# A nanobody against a CARD domain-containing protein

The target is a CARD domain-containing protein from Hippocampus comes.

Target sequence: LLDEELRRVSTDFAERVSAEVTNQLLSDLLGASLNEGERDAIIQGHVIQTHRARALIDTVRKKGPEASRIMIFHLERRDSTLHGHLGLPRIPTPQAAKIPQALKQETSLN

Starting nanobody, numbered sequentially along the chain: DVQLVESGGGLVQPGGSLRLSCAASESSFSLYSMAWYRQGPGEQRELVAVITGDGTANYADSVKGRFTISRDNAKNMVYLLMSNLRPEDTAVYYCNRGIFSPWGQGTQVTVSS

This is the structural model for those sequences.
């Protein structure tokens, strides 16, 4: 399962990922794998980059396989070297990466 | 289990070229990035090059412009073309799917006059 893959690589991810890629992932995952509260907790709750990166990957993996799939997809795009070094699988363009508003019809009533 | 067999190493003069090959025996080969690592005498293993399943390549700064990684997904093969070799490229070279997969025996590259 993809959340188990993220658990397996979490220490090496946290030690190797850059602050720039971490920020890019936080932005990529907002509204898909993370809500605003979770993003804010990661940024505001951790001053040290490795702790922030650890909080990111732990938050995502604990949300389950689909959240983890989306993170793995974006990691390959943002840092394909790290993605390959960690031995993570390539994720084709995910169907679950659709914008949640397309699944929530509240905006279509406007 | 994944089994990886490296070959193509040898003794070469500075400025020379070698082409390393890696044969993989796994059915999901194209799903994963493949990488070349190297370990010099008394050194830790270091990443040299990575190629994604769809063919995007990345290189360590020390080899950029001299080495080319490629793959053939139909044959489950990865290659490393090494050009303009230097004595500091002397190492055992390993092909792998990342640091959590078992390592093969590697192939020795020695650059010496």
């Amino acid at each position: 399962l993809l959340d188990e893959e993220l658990r397996r690589v979490s220490t090496d991810f946290a030690e190797r990922v850059s602050a720039e890629v971490t920020n890019q992932l936080l932005s990529d995952l907002l509204g898909a794998s993370l809500n605003e509260g979770e993003r804010d907790a990661i940024i505001q709750g951790h001053v040290i980059q490795t702790h922030r990166a650890r909080a990111l990957i732990d938050t995502v993996r604990k949300k389950g396989p689909e959240a983890s799939r989306i993170m793995i997809f974006h990691l390959e795009r943002r840092d394909s070297t790290l993605h390959g070094h960690l031995g993570l699988p390539r994720i084709p363009t995910p169907q679950a990466a659709k914008i949640p508003q397309a699944l929530k019809q509240e905006t279509s009533l406007n | 289990d994944v089994q990886l067999v490296e070959s193509g190493g040898g003794l070469v003069q500075p400025g020379g070229s070698l082409r390393l090959s890696c044969a993989a025996s796994e059915s999901s080969f194209s799903l994963y990035s493949m990488a070349w690592y190297r370990q010099g005498p008394g050194e830790q293993r270091e990443l040299v090059a990575v190629i994604t399943g769809d063919g995007t390549a990345n290189y360590a700064d020390s080899v950029k412009g001299r080495f080319t990684i490629s793959r053939d997904n139909a044959k489950n093969m990865v290659y490393l073309l090494m050009s303009n070799l230097r004595p500091e490229d002397t190492a055992v070279y390993y092909c792998n799917r990342g640091i959590f997969s078992p390592w093969g025996q590697g192939t020795q590259v020695t650059v010496s006059s």

Every structure here is computed rather than measured, and every statement about binding is a prediction drawn from those models.

## CDR3 and the target's R8, D12 and H85

Trial 1 is F100Y, in the nanobody's CDR3. With this mutation applied, binding to the target is predicted to be enhanced. F100 lies against target R8, V9, D12 and L86, and tyrosine keeps that packing while adding a hydrogen bond to D12. The patch mixes greasy and charged side chains, so a ring with a polar tip plausibly suits it. Over in CDR2, binder D54 also comes to rest on target R90 and forms a salt bridge with it, which may contribute. This variant becomes the template, the design on which further mutations are made.

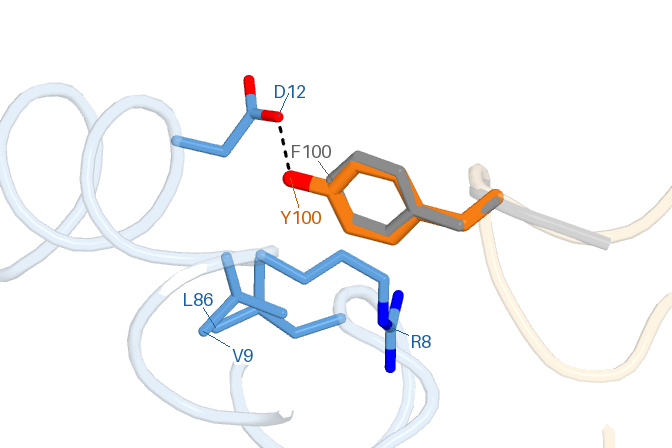
F100Y beside target R8, V9, D12 and L86, with the old side chain in gray, the new one in orange and target residues in blue. Only one of the repeated predictions is pictured each time, with dashes for its possible hydrogen bonds; the discussion ignores those that don't recur across predictions.

Trial 2 changes the neighboring residue with I99N. The computed verdict is essentially unchanged binding. I99 packs against target D12 and H85 and makes a backbone-to-backbone hydrogen bond with H85. Asparagine keeps both interactions with H85 but lets go of D12. Around it, Y100 loses its D12 hydrogen bond and its contact with V9, binder D54 stops packing on R90, and binder R97 comes near the like-charged target R8. In return, binder N58 packs against target T81 and hydrogen bonds to it. Gains and losses appear to cancel, and the template keeps I99.

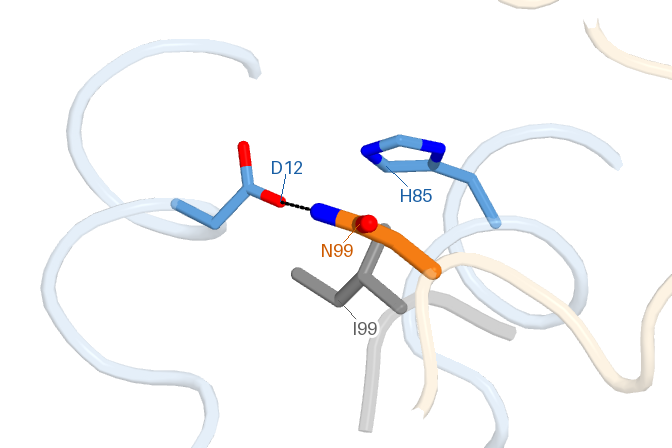
I99N with target D12 and H85, the old binder laid onto the new pose.

## CDR2 and CDR3 around the target's S80, T81 and R90

Trial 3 combines T52S + G53S + I99L + Y100L, and the prediction flags a large loss of affinity. The model cannot place this variant on the target with confidence, so there are only the old contacts to reason from. T52 grazes target E76, S80 and R90, and G53 grazes R90, while I99 and Y100 are well engaged. Leucine at 100 has neither the flat ring nor the hydroxyl that reaches D12. That makes it a reasonable suspect, although any of the mutations could be responsible. The template stays.

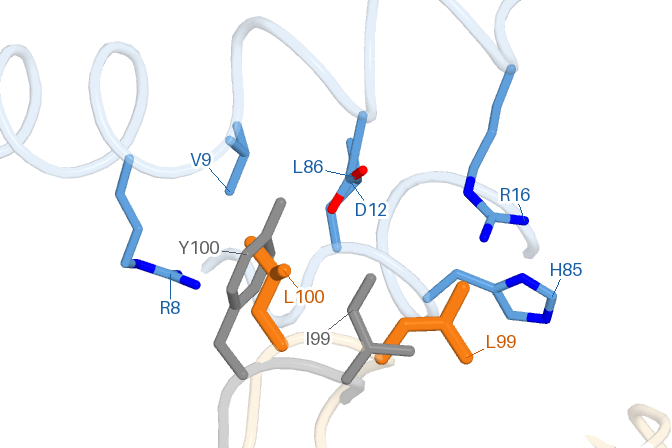
Y100L and I99L with target R8, V9, D12, R16, H85 and L86.

Trial 4 is N58Y + Y100K. This variant is expected to bind far less strongly, and it has no reliable pose. N58, in CDR2, hydrogen bonds to target S80, and a much larger tyrosine may not fit the same space. Lysine at 100 could in principle pair with target D12, but it gives up the ring and brings a positive charge near R8. The two effects cannot be separated, and neither mutation is kept.

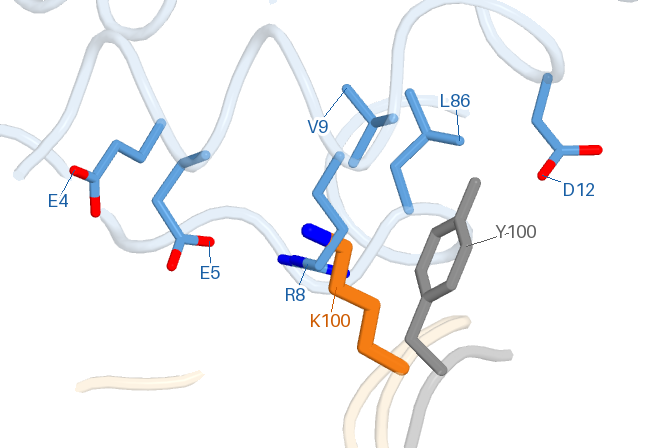
Y100K with target E4, E5, R8, V9, D12 and L86, the variant laid onto the earlier design's pose.

Trial 5 stays within CDR2, with V50T + G53W + D54R + N58Y. The modelled effect on binding is strongly unfavorable, and no trustworthy complex emerges. In the template, V50 packs against target T81, D54 pairs with R90 and N58 bonds to S80. D54R turns an attraction to R90 into a likely repulsion, and G53W adds a bulky ring beside the same arginine. V50T makes a nonpolar contact more polar. With N58Y present as well, the cause remains open, and the set is dropped.

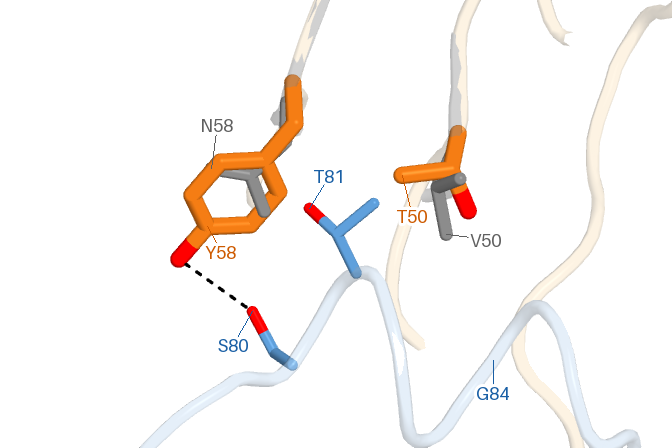
N58Y and V50T with target S80, T81 and G84.

## CDR1 and the target loop from G87 to R90

Trial 6 pairs L31E + Y100L, which seems in the model to diminish affinity severely. L31, in CDR1, rests on target P89 and makes a backbone hydrogen bond with R90. Glutamate could keep the backbone bond, but it is a poor partner for a proline ring. Y100L again removes the aromatic contact and the bond to D12. The variant's position on the target is too uncertain to show which matters, and the template is retained.

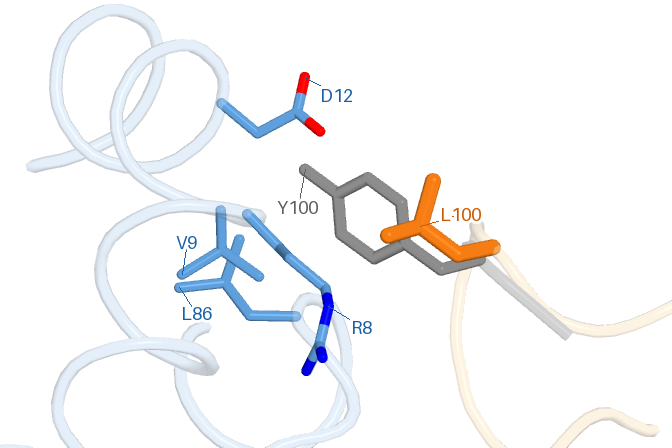
Y100L with target R8, V9, D12 and L86.

Trial 7 is L31W + G53D + R97L + Y100F. With these applied, predicted binding is greatly reduced and the pose is no longer well defined. Y100F only restores the starting residue, which supports a complex in the original design, so it is unlikely to explain the whole loss. Tryptophan at 31 may be too large beside target P89. G53 and R97 make only glancing contact, the first with target R90 and the second with G84 and G87, but replacing them could alter the shape or charge of their loops. None of these is carried forward.

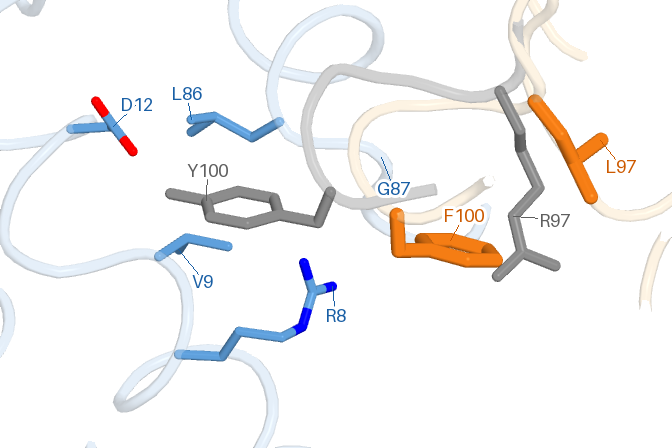
Y100F and R97L with target R8, V9, D12, L86 and G87, the variant laid onto the earlier design's pose.

## Position 50 against the target's T81

Trial 8 is V50Y alone, and the predicted verdict is reduced binding. Where valine simply packs against target T81, tyrosine packs against both S80 and T81, hydrogen bonds to each and reaches the T81 backbone. Binder Y32 also gains a contact with target G87, while N58 loses its bond to S80. On paper this is a richer interface, so the contacts do not readily explain the result. Perhaps the ring is too large for the site and displaces a better arrangement. The template keeps V50.

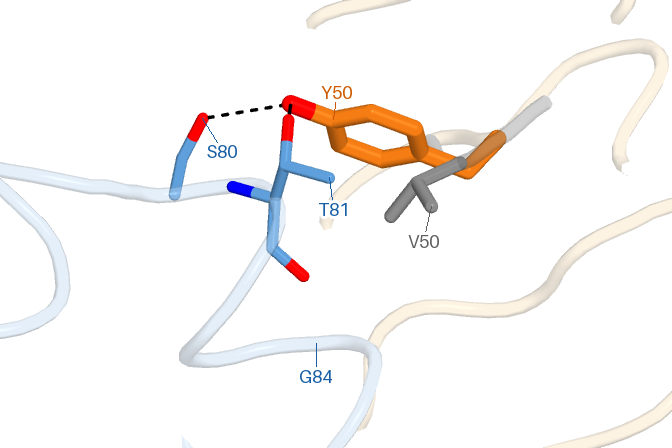
V50Y with target S80, T81 and G84.

## CDR3 positions 98 and 100

Trial 9 is Y100I, which the calculation flags as a large affinity loss. Because it is a single mutation, we can attribute the loss of a dependable pose to this position. Isoleucine is hydrophobic, but it is short and branches next to the backbone. It probably cannot cover target R8, V9, D12 and L86 as a ring does, and it has no means of hydrogen bonding to D12. Greasiness alone appears insufficient, and Y100 stays.

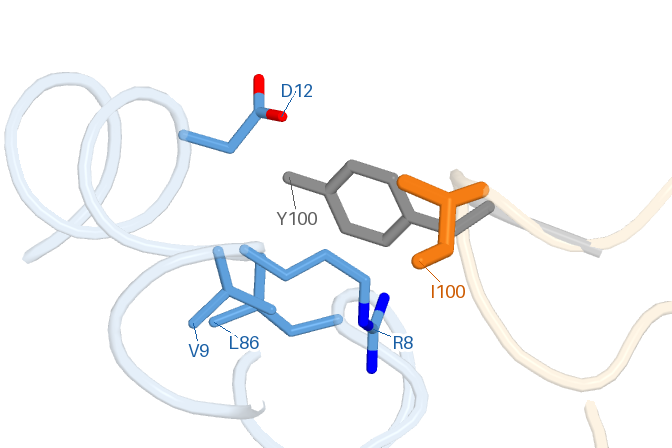
Y100I with target R8, V9, D12 and L86, the variant laid onto the earlier design's pose.

Trial 10 is Y100D. This variant probably binds much less strongly, going by a model that again finds no convincing placement. Aspartate offers little surface for packing and would put a negative charge near target D12, where tyrosine makes a hydrogen bond. The nearby target R8 evidently does not rescue it. Together with isoleucine, this suggests that position 100 needs reach as well as compatible chemistry. The template is unchanged.

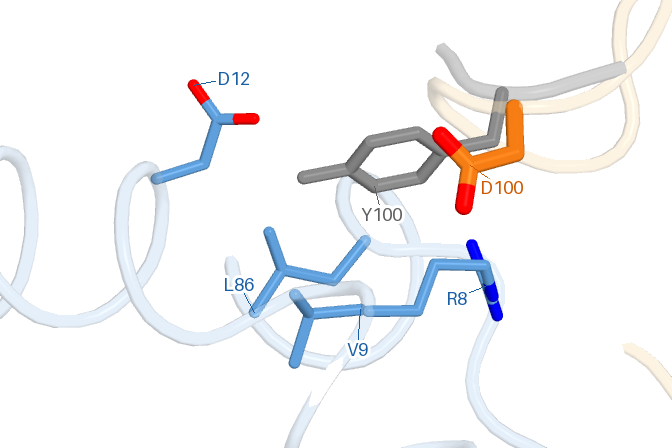
Y100D with target R8, V9, D12 and L86, the variant laid onto the earlier design's pose.

Trial 11 evaluates G98S, and the computed call is strongly unfavorable. G98 only brushes target G84, H85 and G87, yet this small addition leaves the complex without a credible pose. The contacts say little about why. Glycine may let CDR3 adopt a backbone shape that serine disfavors, or there may be no room for a side chain so close to the target. Either could disturb the adjacent backbone bond from residue 99 to H85. G98 is retained.

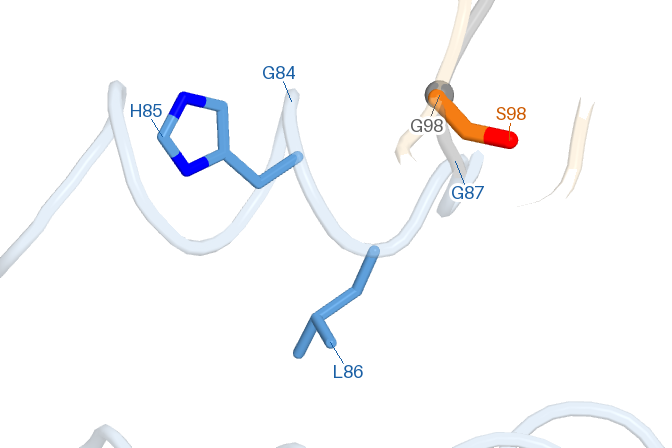
G98S with target G84, H85, L86 and G87.

## CDR1, CDR2 and CDR3 from the target's R90 to H85

Trial 12 is G53T, which seems to enhance affinity in the model. Glycine hardly reaches target R90, whereas threonine packs against it and forms a hydrogen bond. Binder D54 gives up its own packing on R90 but keeps the salt bridge, and Y32 gains contact with target G87. A compact side chain with both a hydroxyl and a methyl is a sensible match for arginine's polar head and aliphatic stem. Unlike G98, this glycine tolerates replacement, and T53 joins Y100 in the template.

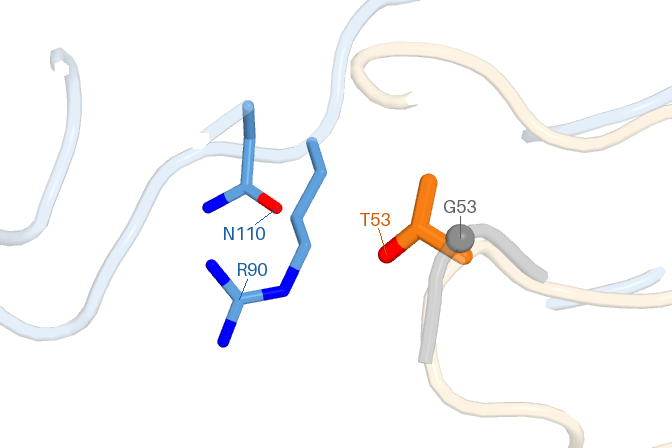
G53T with target R90 and N110.

Trial 13 is S33E + V50A. With the pair applied, binding is expected to be sharply reduced, and the model settles on no clear pose. S33, in CDR1, sits at the edge of contact with target E76, H83 and G84. A glutamate there would add bulk and could be repelled by E76. Alanine at 50 would meanwhile withdraw much of the surface that meets target T81. Both explanations are plausible, neither is isolated, and the template stands.

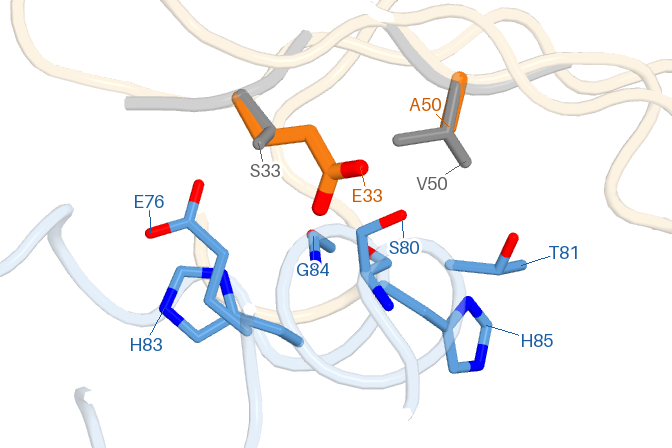
S33E and V50A with target E76, S80, T81, H83, G84 and H85, the variant laid onto the earlier design's pose.

Trial 14 combines T53S + I99L + Y100L + S101T. The modelled verdict is greatly reduced binding, with no placement we can trust. Serine at 53 keeps a hydroxyl but lacks the methyl that may help threonine pack against target R90, while S101 has no steady target contact to lose. I99L reshapes the side chain lying on target D12 and H85, and Y100L removes the ring and its D12 bond. The same leucine pair appears in trial 3, which adds to the suspicion without proving it. The set is discarded.

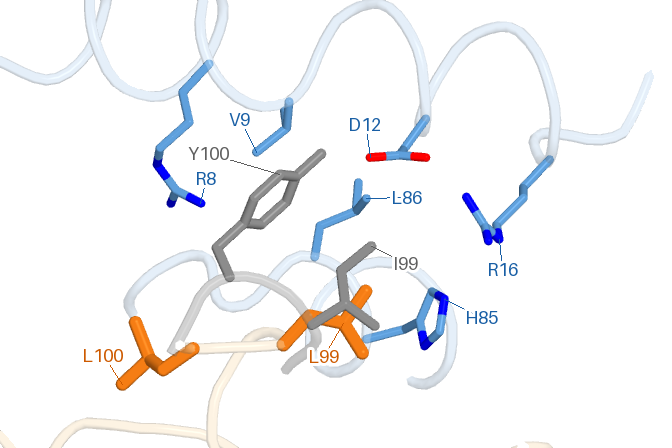
Y100L and I99L with target R8, V9, D12, R16, H85 and L86, the variant laid onto the earlier design's pose.

Trial 15 is V50I + I99N, and the prediction flags a gain in affinity. Isoleucine at 50 keeps target T81 and extends to G84. N99 behaves as before, holding H85 and releasing D12, and Y100 again loses V9 and its D12 hydrogen bond. Binder R97 now forms a salt bridge with target E5 and a hydrogen bond to the G87 backbone, despite lying near R8. Binder N58 loses its bond to S80.

Since I99N is about neutral in trial 2, it is tempting to credit I50. But that was a different template, and V50I is never tested alone. Both mutations go into the template.

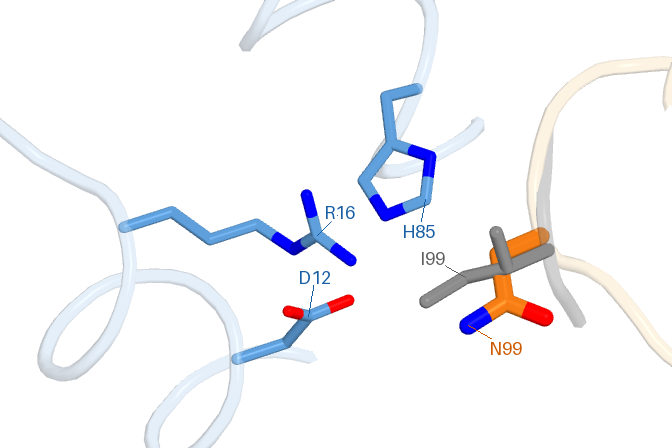
I99N with target D12, R16 and H85.

## CDR3 beside the target's E5, R8 and G87

Trial 16 is S30D + L31M + D54G + Y100R. This variant is predicted to bind more strongly. By now Y100 packs only against target R8. Arginine keeps that packing, forms a salt bridge with E5, and both packs against G87 and hydrogen bonds to its backbone. In effect it takes over from binder R97, which loses its E5 and G87 interactions and moves away from R8. Arginine's length and flat, hydrogen-bonding tip may offset the like charge of R8.

Elsewhere, M31 preserves the backbone bond to target R90, residue 30 makes no steady contact before or after, and G54 gives up the R90 salt bridge. R100 is the most visible change, though we cannot assign it the gain. The whole set enters the template.

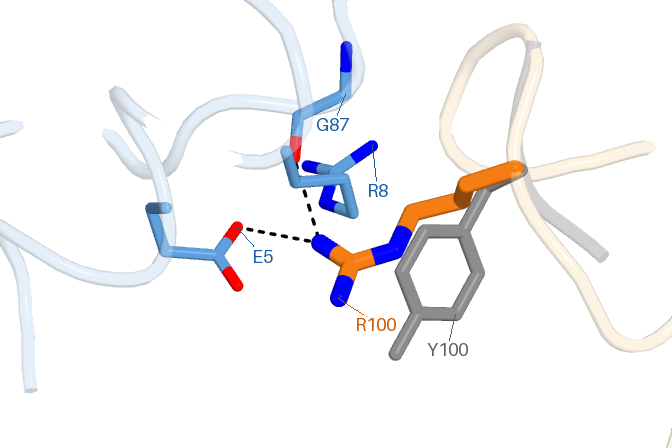
Y100R with target E5, R8 and G87.

Trial 17 evaluates N99L + R100L, and the predicted effect on binding is strongly unfavorable. Here there is a pose to inspect. L99 keeps both the backbone bond and the packing with target H85. L100 still touches R8, but the E5 salt bridge and the G87 interactions disappear, and a new contact between binder S33 and target G84 does not compensate. The contacts point toward position 100 as the larger problem, although the mutations are tested together. The template keeps N99 and R100.

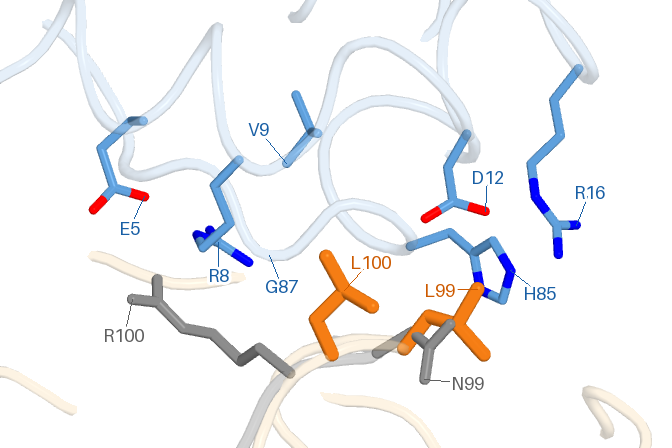
R100L and N99L with target E5, R8, V9, D12, R16, H85 and G87.

## The resulting interface

The best design is the trial 16 variant, which differs from the start by S30D + L31M + V50I + G53T + D54G + I99N + F100R. It has a confidently modelled interface and is predicted to bind far better than the starting nanobody.

Its sequence is: DVQLVESGGGLVQPGGSLRLSCAASESSFDMYSMAWYRQGPGEQRELVAIITTGGTANYADSVKGRFTISRDNAKNMVYLLMSNLRPEDTAVYYCNRGNRSPWGQGTQVTVSS

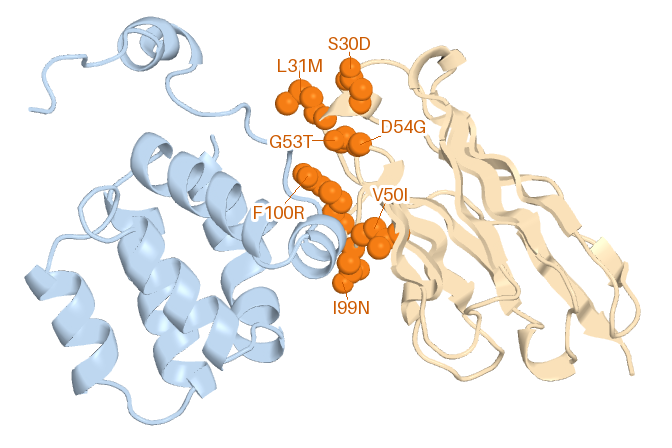
The whole final complex, with the target in pale blue, the binder in pale orange and side chains that differ from the start as orange spheres.

The predictions favor a binder that holds the target's helical T81, G84 and H85 together with the loop from G87 to R90. Framework Y37 packs against H85 and hydrogen bonds to it, and Y32 lies along G87, L88 and P89, though neither binder residue is varied here. Binder positions 31 and 99 supply backbone hydrogen bonds to R90 and H85, and can do so with leucine or methionine at 31 and isoleucine or asparagine at 99.

In CDR2, the models favor a medium-sized aliphatic residue at 50 against target T81 and G84, and threonine at 53 against R90. N58 offers a small polar partner for S80 or, in the final design, T81. The salt bridge from D54 appears dispensable in the final setting.

Position 100 is best served by a long side chain with a flat, polar end that can lie against target R8: tyrosine reaching D12 or, alongside the later mutations, arginine reaching E5 and G87. The predictions argue against isoleucine or aspartate at 100, tyrosine at 50, and even a serine in place of G98. Leucine at 100 also looks best avoided, since every combination containing it fares much worse.